The target is a bacterial four-helix bundle protein, or possibly one domain of it, and the binder is a nanobody (VHH).

Target sequence: MLRTYQDLKVWQKAYALCLRVYKVTRIFPAEERYGLTSQMRRAAISIPCNIAEGYGRKTRKEYVQALYIAYGFNCVLETHVLWAVYLGYIASEGMKGLEEEIREVERMLKGLISSLESKE

Starting nanobody: QVQLVETGGGLVQPGGSLRLSCTASGFTSSSSIEYWVRQAPGKGLEWLSEIVPALGLTSYADSVKGRFTISRDNAKNTLYLQMNSLQPDDTAVYFCAKDVFGPGPGSEDMEYWGQGTQVTVSS

The two are predicted to dock like this:
């Protein structure tokens, strides 16, 4: 039974993903502090924030719009992870876990959006 | 218009404490990251700590972990840095800064800086 946006599983997974991104970016080179580190953290933060904002919206259509924005940030985060792996900041083992969390959030966002759009 | 104003700097003896404040005004409601940075004489900028107001996440540079605490009063729209066990090498100009997120992926963030407040740790 949902009582707040924090009861949404997709929000919980996005929050955990955000914490994971903070931990992973801790070891990035100092020159990335205002570059890739900042951009990855911003994208990660924006996912649960847009889910929460959408949950508080008045209409289902506005809720879906916010969820699509969260989905976009999840895609941007995945792109940043690929760059971080290419640049050698994330080892291959670390990449697999992070990719799985990103895909899980993506699947949950798609499922929630699909559910909301099928209820006219 | 939009403005960040630091206060609370000054002269303090080694081992002492100060609390810096940063009051934000003119900002619209948006997701953001707020943080403290310092610049010691003749040195580059050093990131110290950050907070994500929407999520309550905080993070610290190793150089200040355990001595400095970042916090926020959302009602007053004010960011704080509690600095304890200050030593002479903490002497610097301290800045608050705020990255305000753009509306969607690919949008540019807006970065804002305060004017800085001087902290001097000296006998």
């Amino acid at each position: 039974m949902l009582r707040t946006y924090q009861d949404l599983k997709v929000w919980q997974k996005a929050y955990a993903l955000c914490l994971r991104v903070y931990k992973v970016t801790r070891i990035f080179p100092a020159e990335e502090r205002y570059g890739l580190t900042s951009q990855m953290r911003r994208a990660a933060i924006s996912i649960p924030c847009n889910i929460a904002e959408g949950y508080g919206r008045k209409t289902r259509k506005e809720y879906v719009q916010a969820l699509y924005i969260a989905y976009g940030f999840n895609c941007v985060l995945e792109t940043h992870v690929l760059w971080a792996v290419y640049l050698g900041y994330i080892a291959s083992e670390g990449m697999k876990g992070l990719e799985e969390e990103i895909r899980e959030v993506e699947r949950m966002l798609k499922g929630l959006i699909s559910s909301l759009e099928s209820k006219e | 218009q939009v403005q960040l104003v630091e206060t609370g700097g000054g002269l303090v003896q080694p081992g002492g404490s100060l609390r810096l404040s940063c009051t934000a005004s003119g900002f619209t409601s948006s997701s953001s990251i707020e943080y403290w940075v310092r610049q010691a004489p003749g040195k580059g900028l050093e990131w110290l700590s950050e907070i994500v107001p929407a999520l309550g996440l905080t993070s610290y540079a190793d150089s200040v972990k355990g001595r400095f605490t970042i916090s926020r009063d959302n009602a007053k729209n004010t960011l704080y840095l509690q600095m304890n066990s200050l030593q002479p090498d903490d002497t610097a100009v301290y800045f608050c800064a705020k990255d305000v997120f753009g509306p969607g992926p690919g949008s540019e963030d807006m970065e804002y800086w305060g004017q800085g407040t001087q902290v001097t740790v000296s006998s």

The site is mostly helical. It includes a largely nonpolar surface formed by target Tyr15, Cys18, Leu19, Tyr22, Ile45, Pro48 and Cys49, along with the positively charged Arg26, Arg33, Arg41 and Arg42. Numbering is sequential along each chain and follows no antibody scheme. All structures and binding outcomes here are computed predictions, and none comes from an experiment.

## Candidate 1

Q: What does L55V, a shorter side chain in the binder's CDR2 loop, do?

A: It is predicted to impair binding. Leu55 rests against target Tyr15, Pro48 and Cys49, whereas the valine candidate cannot be placed reliably on the target. Valine may be too short to reach this patch. The starting design remains the current lead.

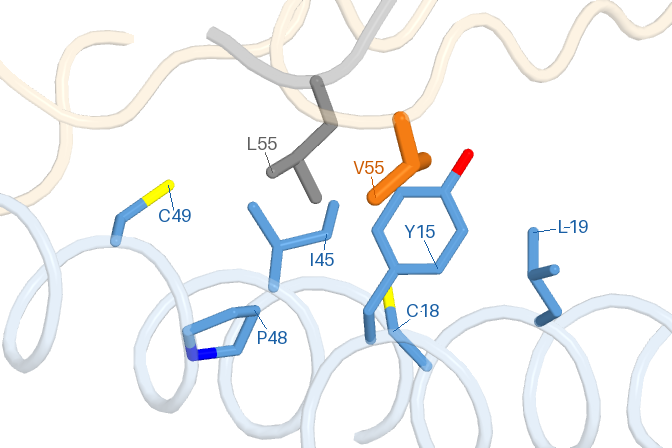
L55V beside target Tyr15, Ile45, Pro48 and Cys49, with the old side chain gray, the new one orange and target residues blue. Here and below, any dashes link polar atoms that lie close in one sampled model; a bond that most other predictions lack is treated as absent in the text.

## Candidate 2

Q: How does S107Q in CDR3 fare?

A: Predicted binding is essentially unchanged. Ser107 has a backbone hydrogen bond with target Arg42, while Gln107 finds no lasting partner. Binder Pro103 gains contact with target Ile69, but binder Pro105 leaves Gly72 and Phe73, and binder Tyr60 loses its backbone bond to Arg26. The current lead keeps serine.

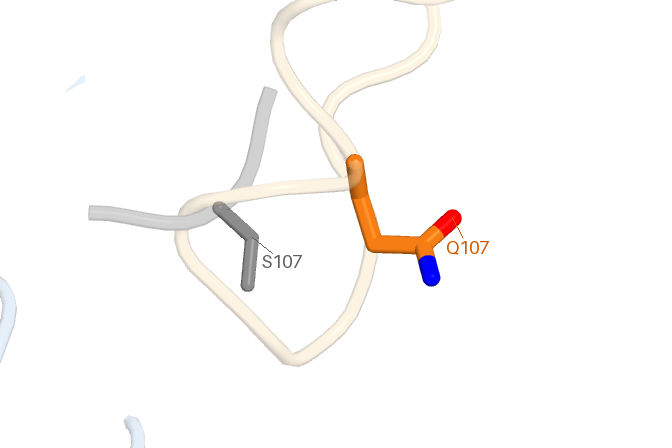
S107Q, with the old binder laid onto the new pose and no target residue near enough to draw.

## Candidate 3

Q: What happens with E50L + P105H, in CDR2 and CDR3?

A: Together they are predicted to impair binding, and both are dropped. Glu50 hydrogen-bonds to target Tyr22 and forms salt bridges with Arg33 and Arg41, while Pro105 lies against target Gly72, Phe73 and Val76. The candidate yields no dependable complex. Either the lost charge or the bulkier, more polar histidine could be responsible.

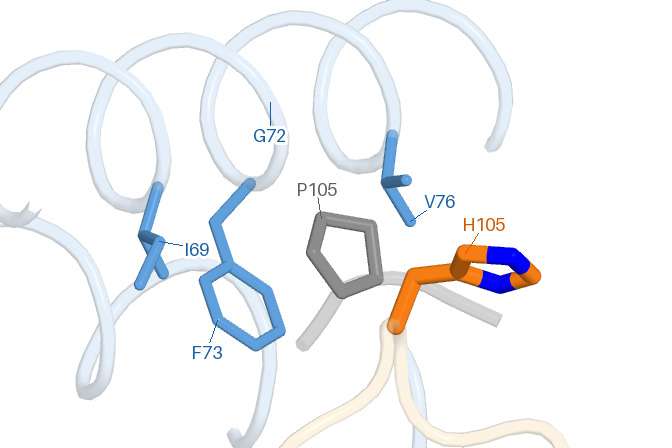
P105H laid onto the earlier design's pose, near target Ile69, Gly72, Phe73 and Val76.

## Candidate 4

Q: What about L57F + D99Q, also in CDR2 and CDR3?

A: This pair is predicted to improve binding and joins the current lead. Leu57 touches target Cys18, Leu19 and Tyr22, and Phe57 extends that contact to Tyr15. Binder residue 99 only grazes target Ser38 before and after, and binder Tyr60 loses its backbone bond to Arg26. The ring plausibly covers more nonpolar surface, but removing the charge of Asp99 may also matter.

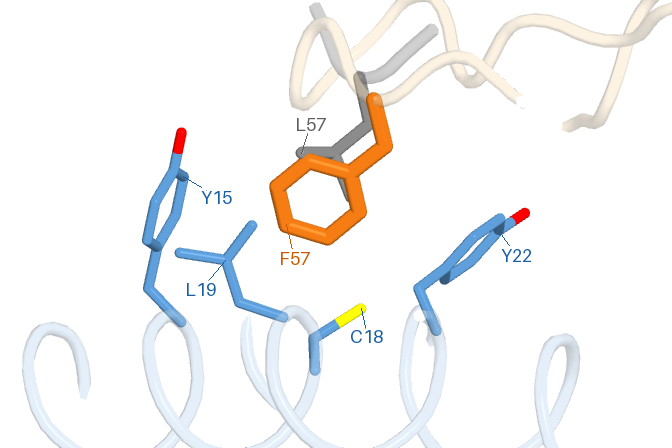
L57F among target Tyr15, Cys18, Leu19 and Tyr22.

## Candidate 5

Q: What follows from S31D, which adds a negative charge to CDR1?

A: Binding is predicted to improve, so Asp31 is carried forward. Both serine and aspartate touch target Cys49. Binder Gly102 gains a backbone hydrogen bond to target Arg42, while Ser107 loses its own and Asp109 no longer nestles against that arginine. Binder Val52 also loses contact with target Tyr22. Extra negative charge may suit this arginine-rich site, though the contacts give no clear explanation.

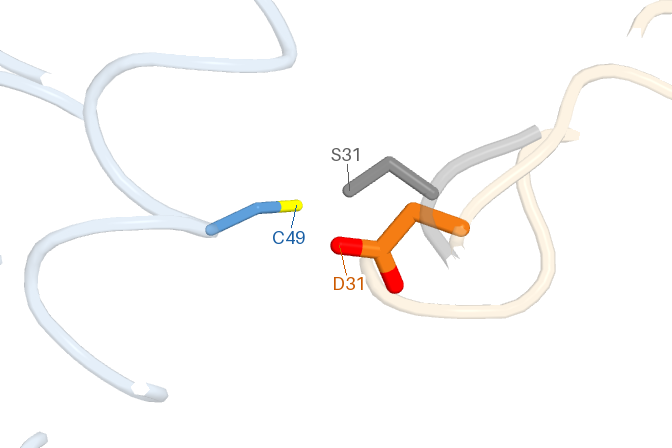
S31D next to target Cys49.

## Candidate 6

Q: How does L55R, a positive charge in CDR2, fare?

A: It is predicted to impair binding severely, and leucine stays. In the current lead, Leu55 sits among target Tyr15, Ile45, Pro48 and Cys49, with a backbone hydrogen bond to Tyr15. With arginine, the binder's placement is uncertain. A long, charged side chain is probably costly to bury in this nonpolar patch.

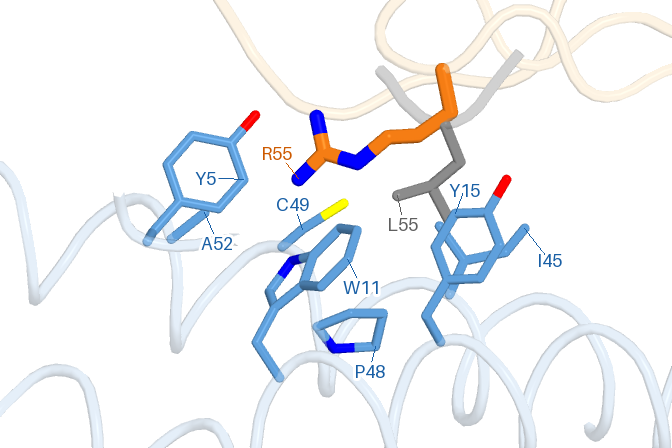
L55R laid onto the earlier design's pose, near target Trp11, Tyr15, Ile45, Pro48 and Cys49.

## Candidate 7

Q: F101Y adds a hydroxyl to a CDR3 ring. What is the effect?

A: The substitution is predicted to impair binding greatly and is not kept. Phe101 leans on target Arg42 and Ile45, but no trustworthy arrangement emerges with tyrosine. The hydroxyl may lack room or a hydrogen-bond partner.

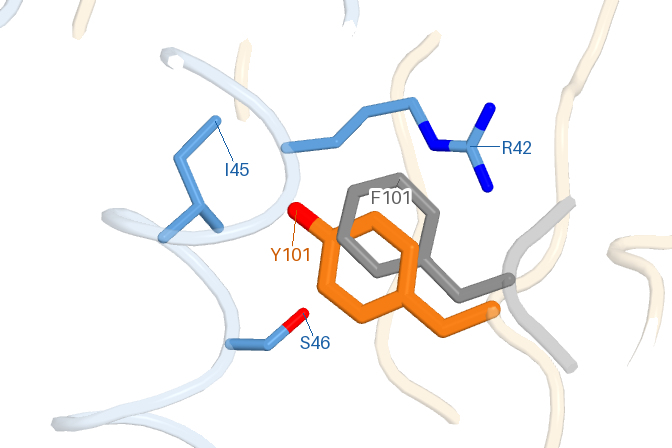
F101Y beside target Arg42, Ile45 and Ser46.

## Candidate 8

Q: And F101K at the same position?

A: This too is predicted to impair binding sharply, so Phe101 remains. The ring that meets target Arg42 and Ile45 is gone, and the complex cannot be modelled with confidence. Lysine offers no flat nonpolar face, and the arginine may repel it.

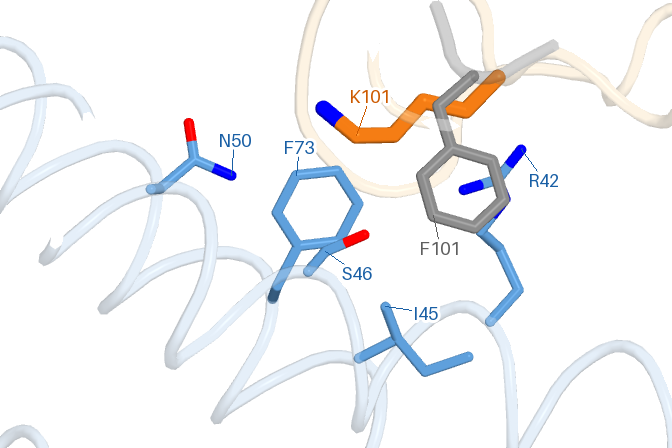
F101K near target Arg42, Ile45, Ser46, Asn50 and Phe73.

## Candidate 9

Q: What does reversing the CDR1 charge with D31R do?

A: The reversal is predicted to impair binding. Arg31 keeps the contact with target Cys49 and adds a hydrogen bond to Asn50 and a salt bridge with Glu53. Elsewhere, binder Val52, Pro105 and Ser107 gain contacts, but binder Leu55 leaves Cys49 and Gly102 loses its backbone bond to target Arg42. Those losses, or positive charge near a positive site, may outweigh the new bonds. Asp31 stays.

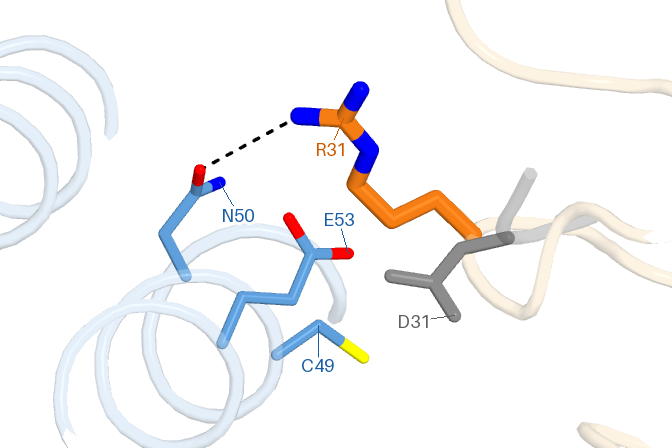
D31R with target Cys49, Asn50 and Glu53.

## Candidate 10

Q: What comes of S59D in CDR2?

A: It is predicted to improve binding, and this candidate becomes the current lead. Ser59 touches only target Tyr22. Asp59 keeps that contact, lies against Arg26 and forms salt bridges with Arg26 and Arg41, while binder Val52 regains Tyr22. Pairing a carboxylate with these arginines is the likely benefit.

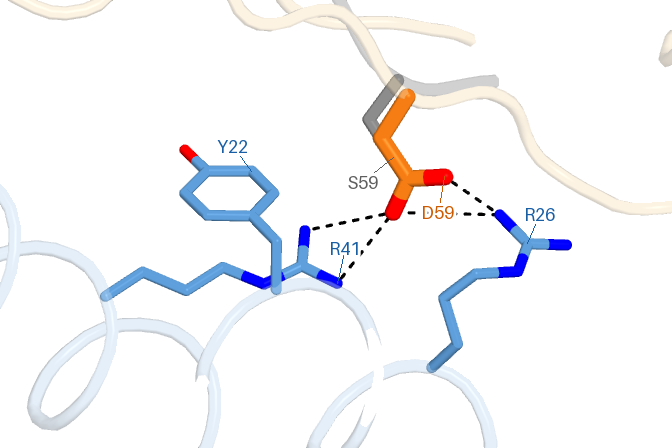
S59D with target Tyr22, Arg26 and Arg41.

## Candidate 11

Q: V52I enlarges a CDR2 side chain by one carbon. How does it fare?

A: Binding is predicted to be strongly impaired, and valine is retained. Ile52 touches target Tyr22 and Ile45 just as Val52 does. However, binder Glu50 loses its salt bridge with Arg41, and binder Phe57 loses Tyr15 and Cys18. The added bulk seems to push its neighbours away from their partners.

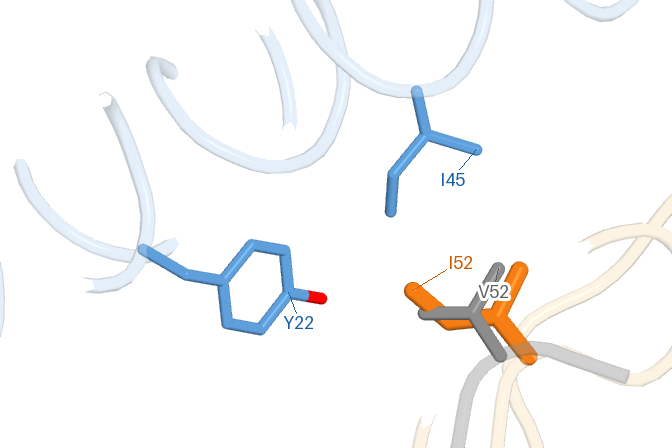
V52I beside target Tyr22 and Ile45.

## Candidate 12

Q: What happens when F57K puts lysine into CDR2?

A: It is predicted to impair binding by a wide margin. Phe57 covers target Tyr15, Cys18, Leu19 and Tyr22, while the lysine candidate has no well-defined position on the target. This surface probably cannot compensate a charged group for the water it displaces. The current lead stands.

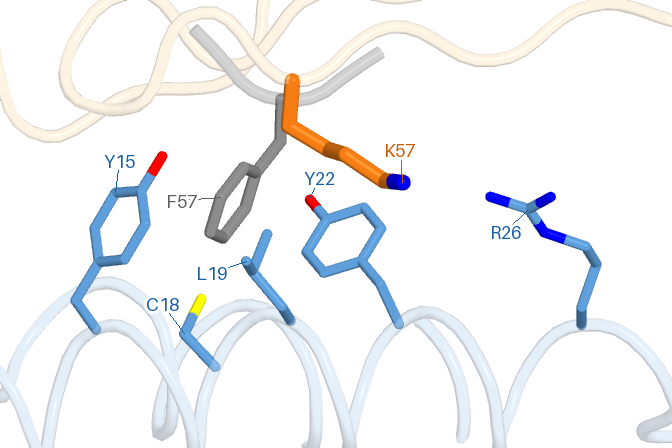
F57K near target Tyr15, Cys18, Leu19, Tyr22 and Arg26.

## Candidate 13

Q: What if F57L + D59S restores two starting residues in CDR2?

A: The double reversion is predicted to impair binding and is set aside. Leu57 keeps target Leu19 and Tyr22 but misses Tyr15 and Cys18, and Ser59 gives up the salt bridges with target Arg26 and Arg41. Binder Val52 also loses Tyr22. Both substitutions may contribute, but their shares cannot be separated.

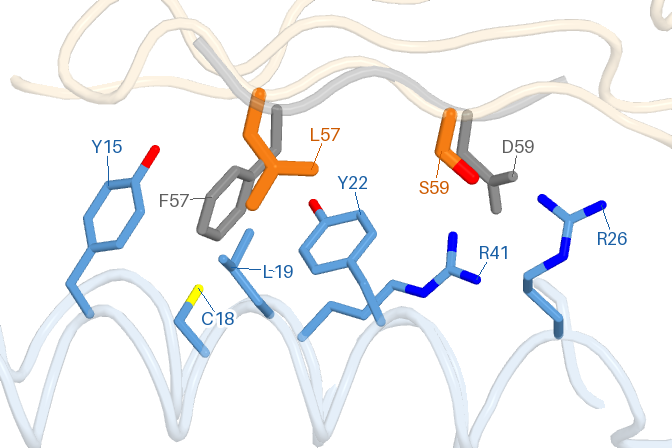
F57L + D59S with target Tyr15, Cys18, Leu19, Tyr22, Arg26 and Arg41.

## Candidate 14

Q: What does F101E, an acid in CDR3, do?

A: It is predicted to impair binding heavily, so phenylalanine stays. Glutamate could in principle pair with target Arg42, yet no reliable complex results. Taken with tyrosine and lysine, this suggests that the spot against Arg42 and Ile45 calls for a fully nonpolar side chain.

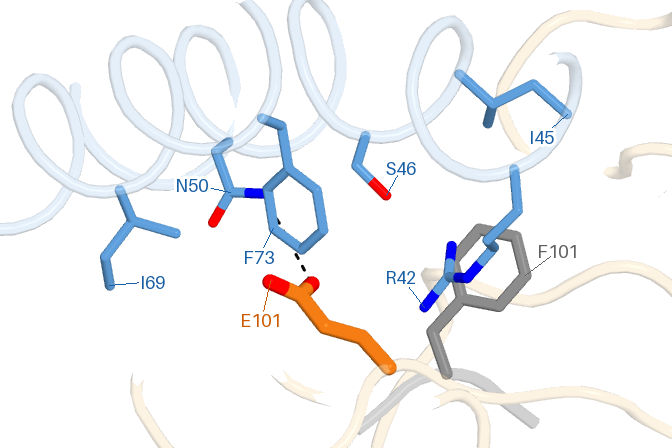
F101E near target Arg42, Ile45, Ser46, Asn50, Ile69 and Phe73.

## Candidate 15

Q: How does E50L fare on its own?

A: Alone, it is predicted to impair binding severely, and it is discarded. Leucine cannot reproduce Glu50's hydrogen bond to target Tyr22 or its salt bridges with Arg33 and Arg41, and the binder's position becomes uncertain. This substitution could account for candidate 3, although the lead differs and the role of P105H remains unknown.

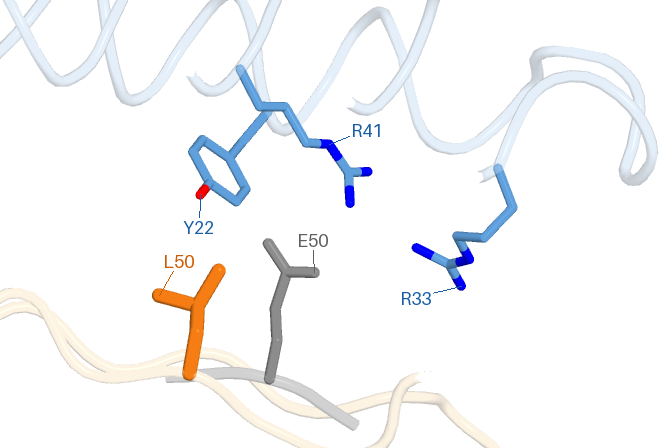
E50L beside target Tyr22, Arg33 and Arg41.

## Candidate 16

Q: What about F57M, which trades the CDR2 ring for a flexible chain?

A: Predicted binding stays about level, and the current lead keeps Phe57. Met57 holds target Cys18, Leu19 and Tyr22 but not Tyr15. A sizeable nonpolar side chain appears to be enough here, even without a ring or the Tyr15 contact.

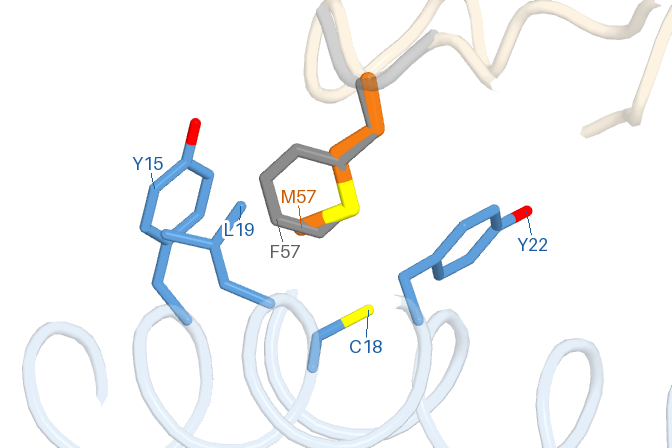
F57M among target Tyr15, Cys18, Leu19 and Tyr22.

## Candidate 17

Q: What does L55Y, an aromatic ring in CDR2, do?

A: Tyrosine is predicted to impair binding and is not adopted. Like leucine, it touches target Tyr15, Ile45, Pro48 and Cys49, and it adds Cys18 and hydrogen bonds to the backbone of Ile45 and Cys49. But the backbone bond to Tyr15 disappears, and binder Asp59 loses contact with target Tyr22. The larger ring may fit only by shifting the loop.

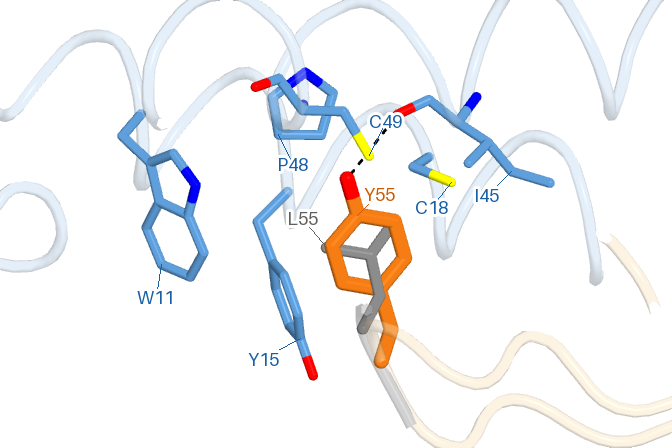
L55Y with target Trp11, Tyr15, Cys18, Ile45, Pro48 and Cys49.

## The resulting design

The best design overall is candidate 10, which carries S31D + L57F + S59D + D99Q and is predicted to bind far better than the starting nanobody.

Final sequence: QVQLVETGGGLVQPGGSLRLSCTASGFTSSDSIEYWVRQAPGKGLEWLSEIVPALGFTDYADSVKGRFTISRDNAKNTLYLQMNSLQPDDTAVYFCAKQVFGPGPGSEDMEYWGQGTQVTVSS

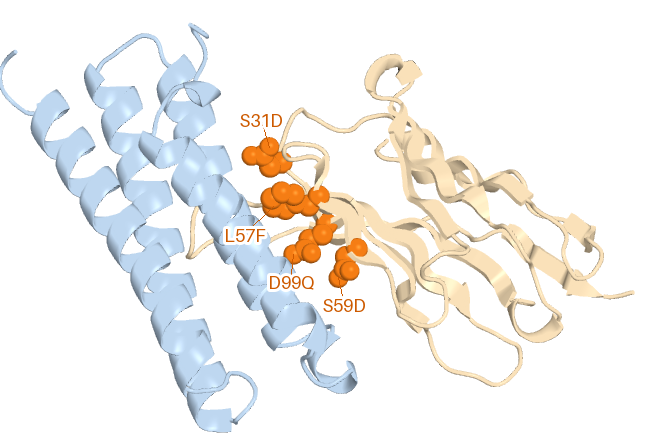
The final complex, with the target pale blue, the binder pale orange and side chains that differ from the start as orange spheres.

## What this target wants from a binder

The predictions favor a closely fitted nonpolar core. On the binder, that means Val52 against target Tyr22 and Ile45, Leu55 in the patch around Tyr15 and Pro48, phenylalanine or methionine at 57 over Cys18, Leu19 and Tyr22, and Phe101 against Arg42 and Ile45.

Around that core they favor acids facing the target's arginines: Glu50 for Arg33 and Arg41, and Asp59 for Arg26 and Arg41. Binder Asp62 and Asp109 also form modelled salt bridges, though neither is varied. Aspartate is preferred at 31 for less clear reasons, and Gln99 is never tested alone.

The predictions argue against removing the charge at binder position 50, placing positive charge at 31, 55 or 57, and putting polar or charged groups at 101. Size matters too, since isoleucine at 52 and valine or tyrosine at 55 are all disfavored. Extra contacts from one side chain are a poor guide when its neighbours lose theirs.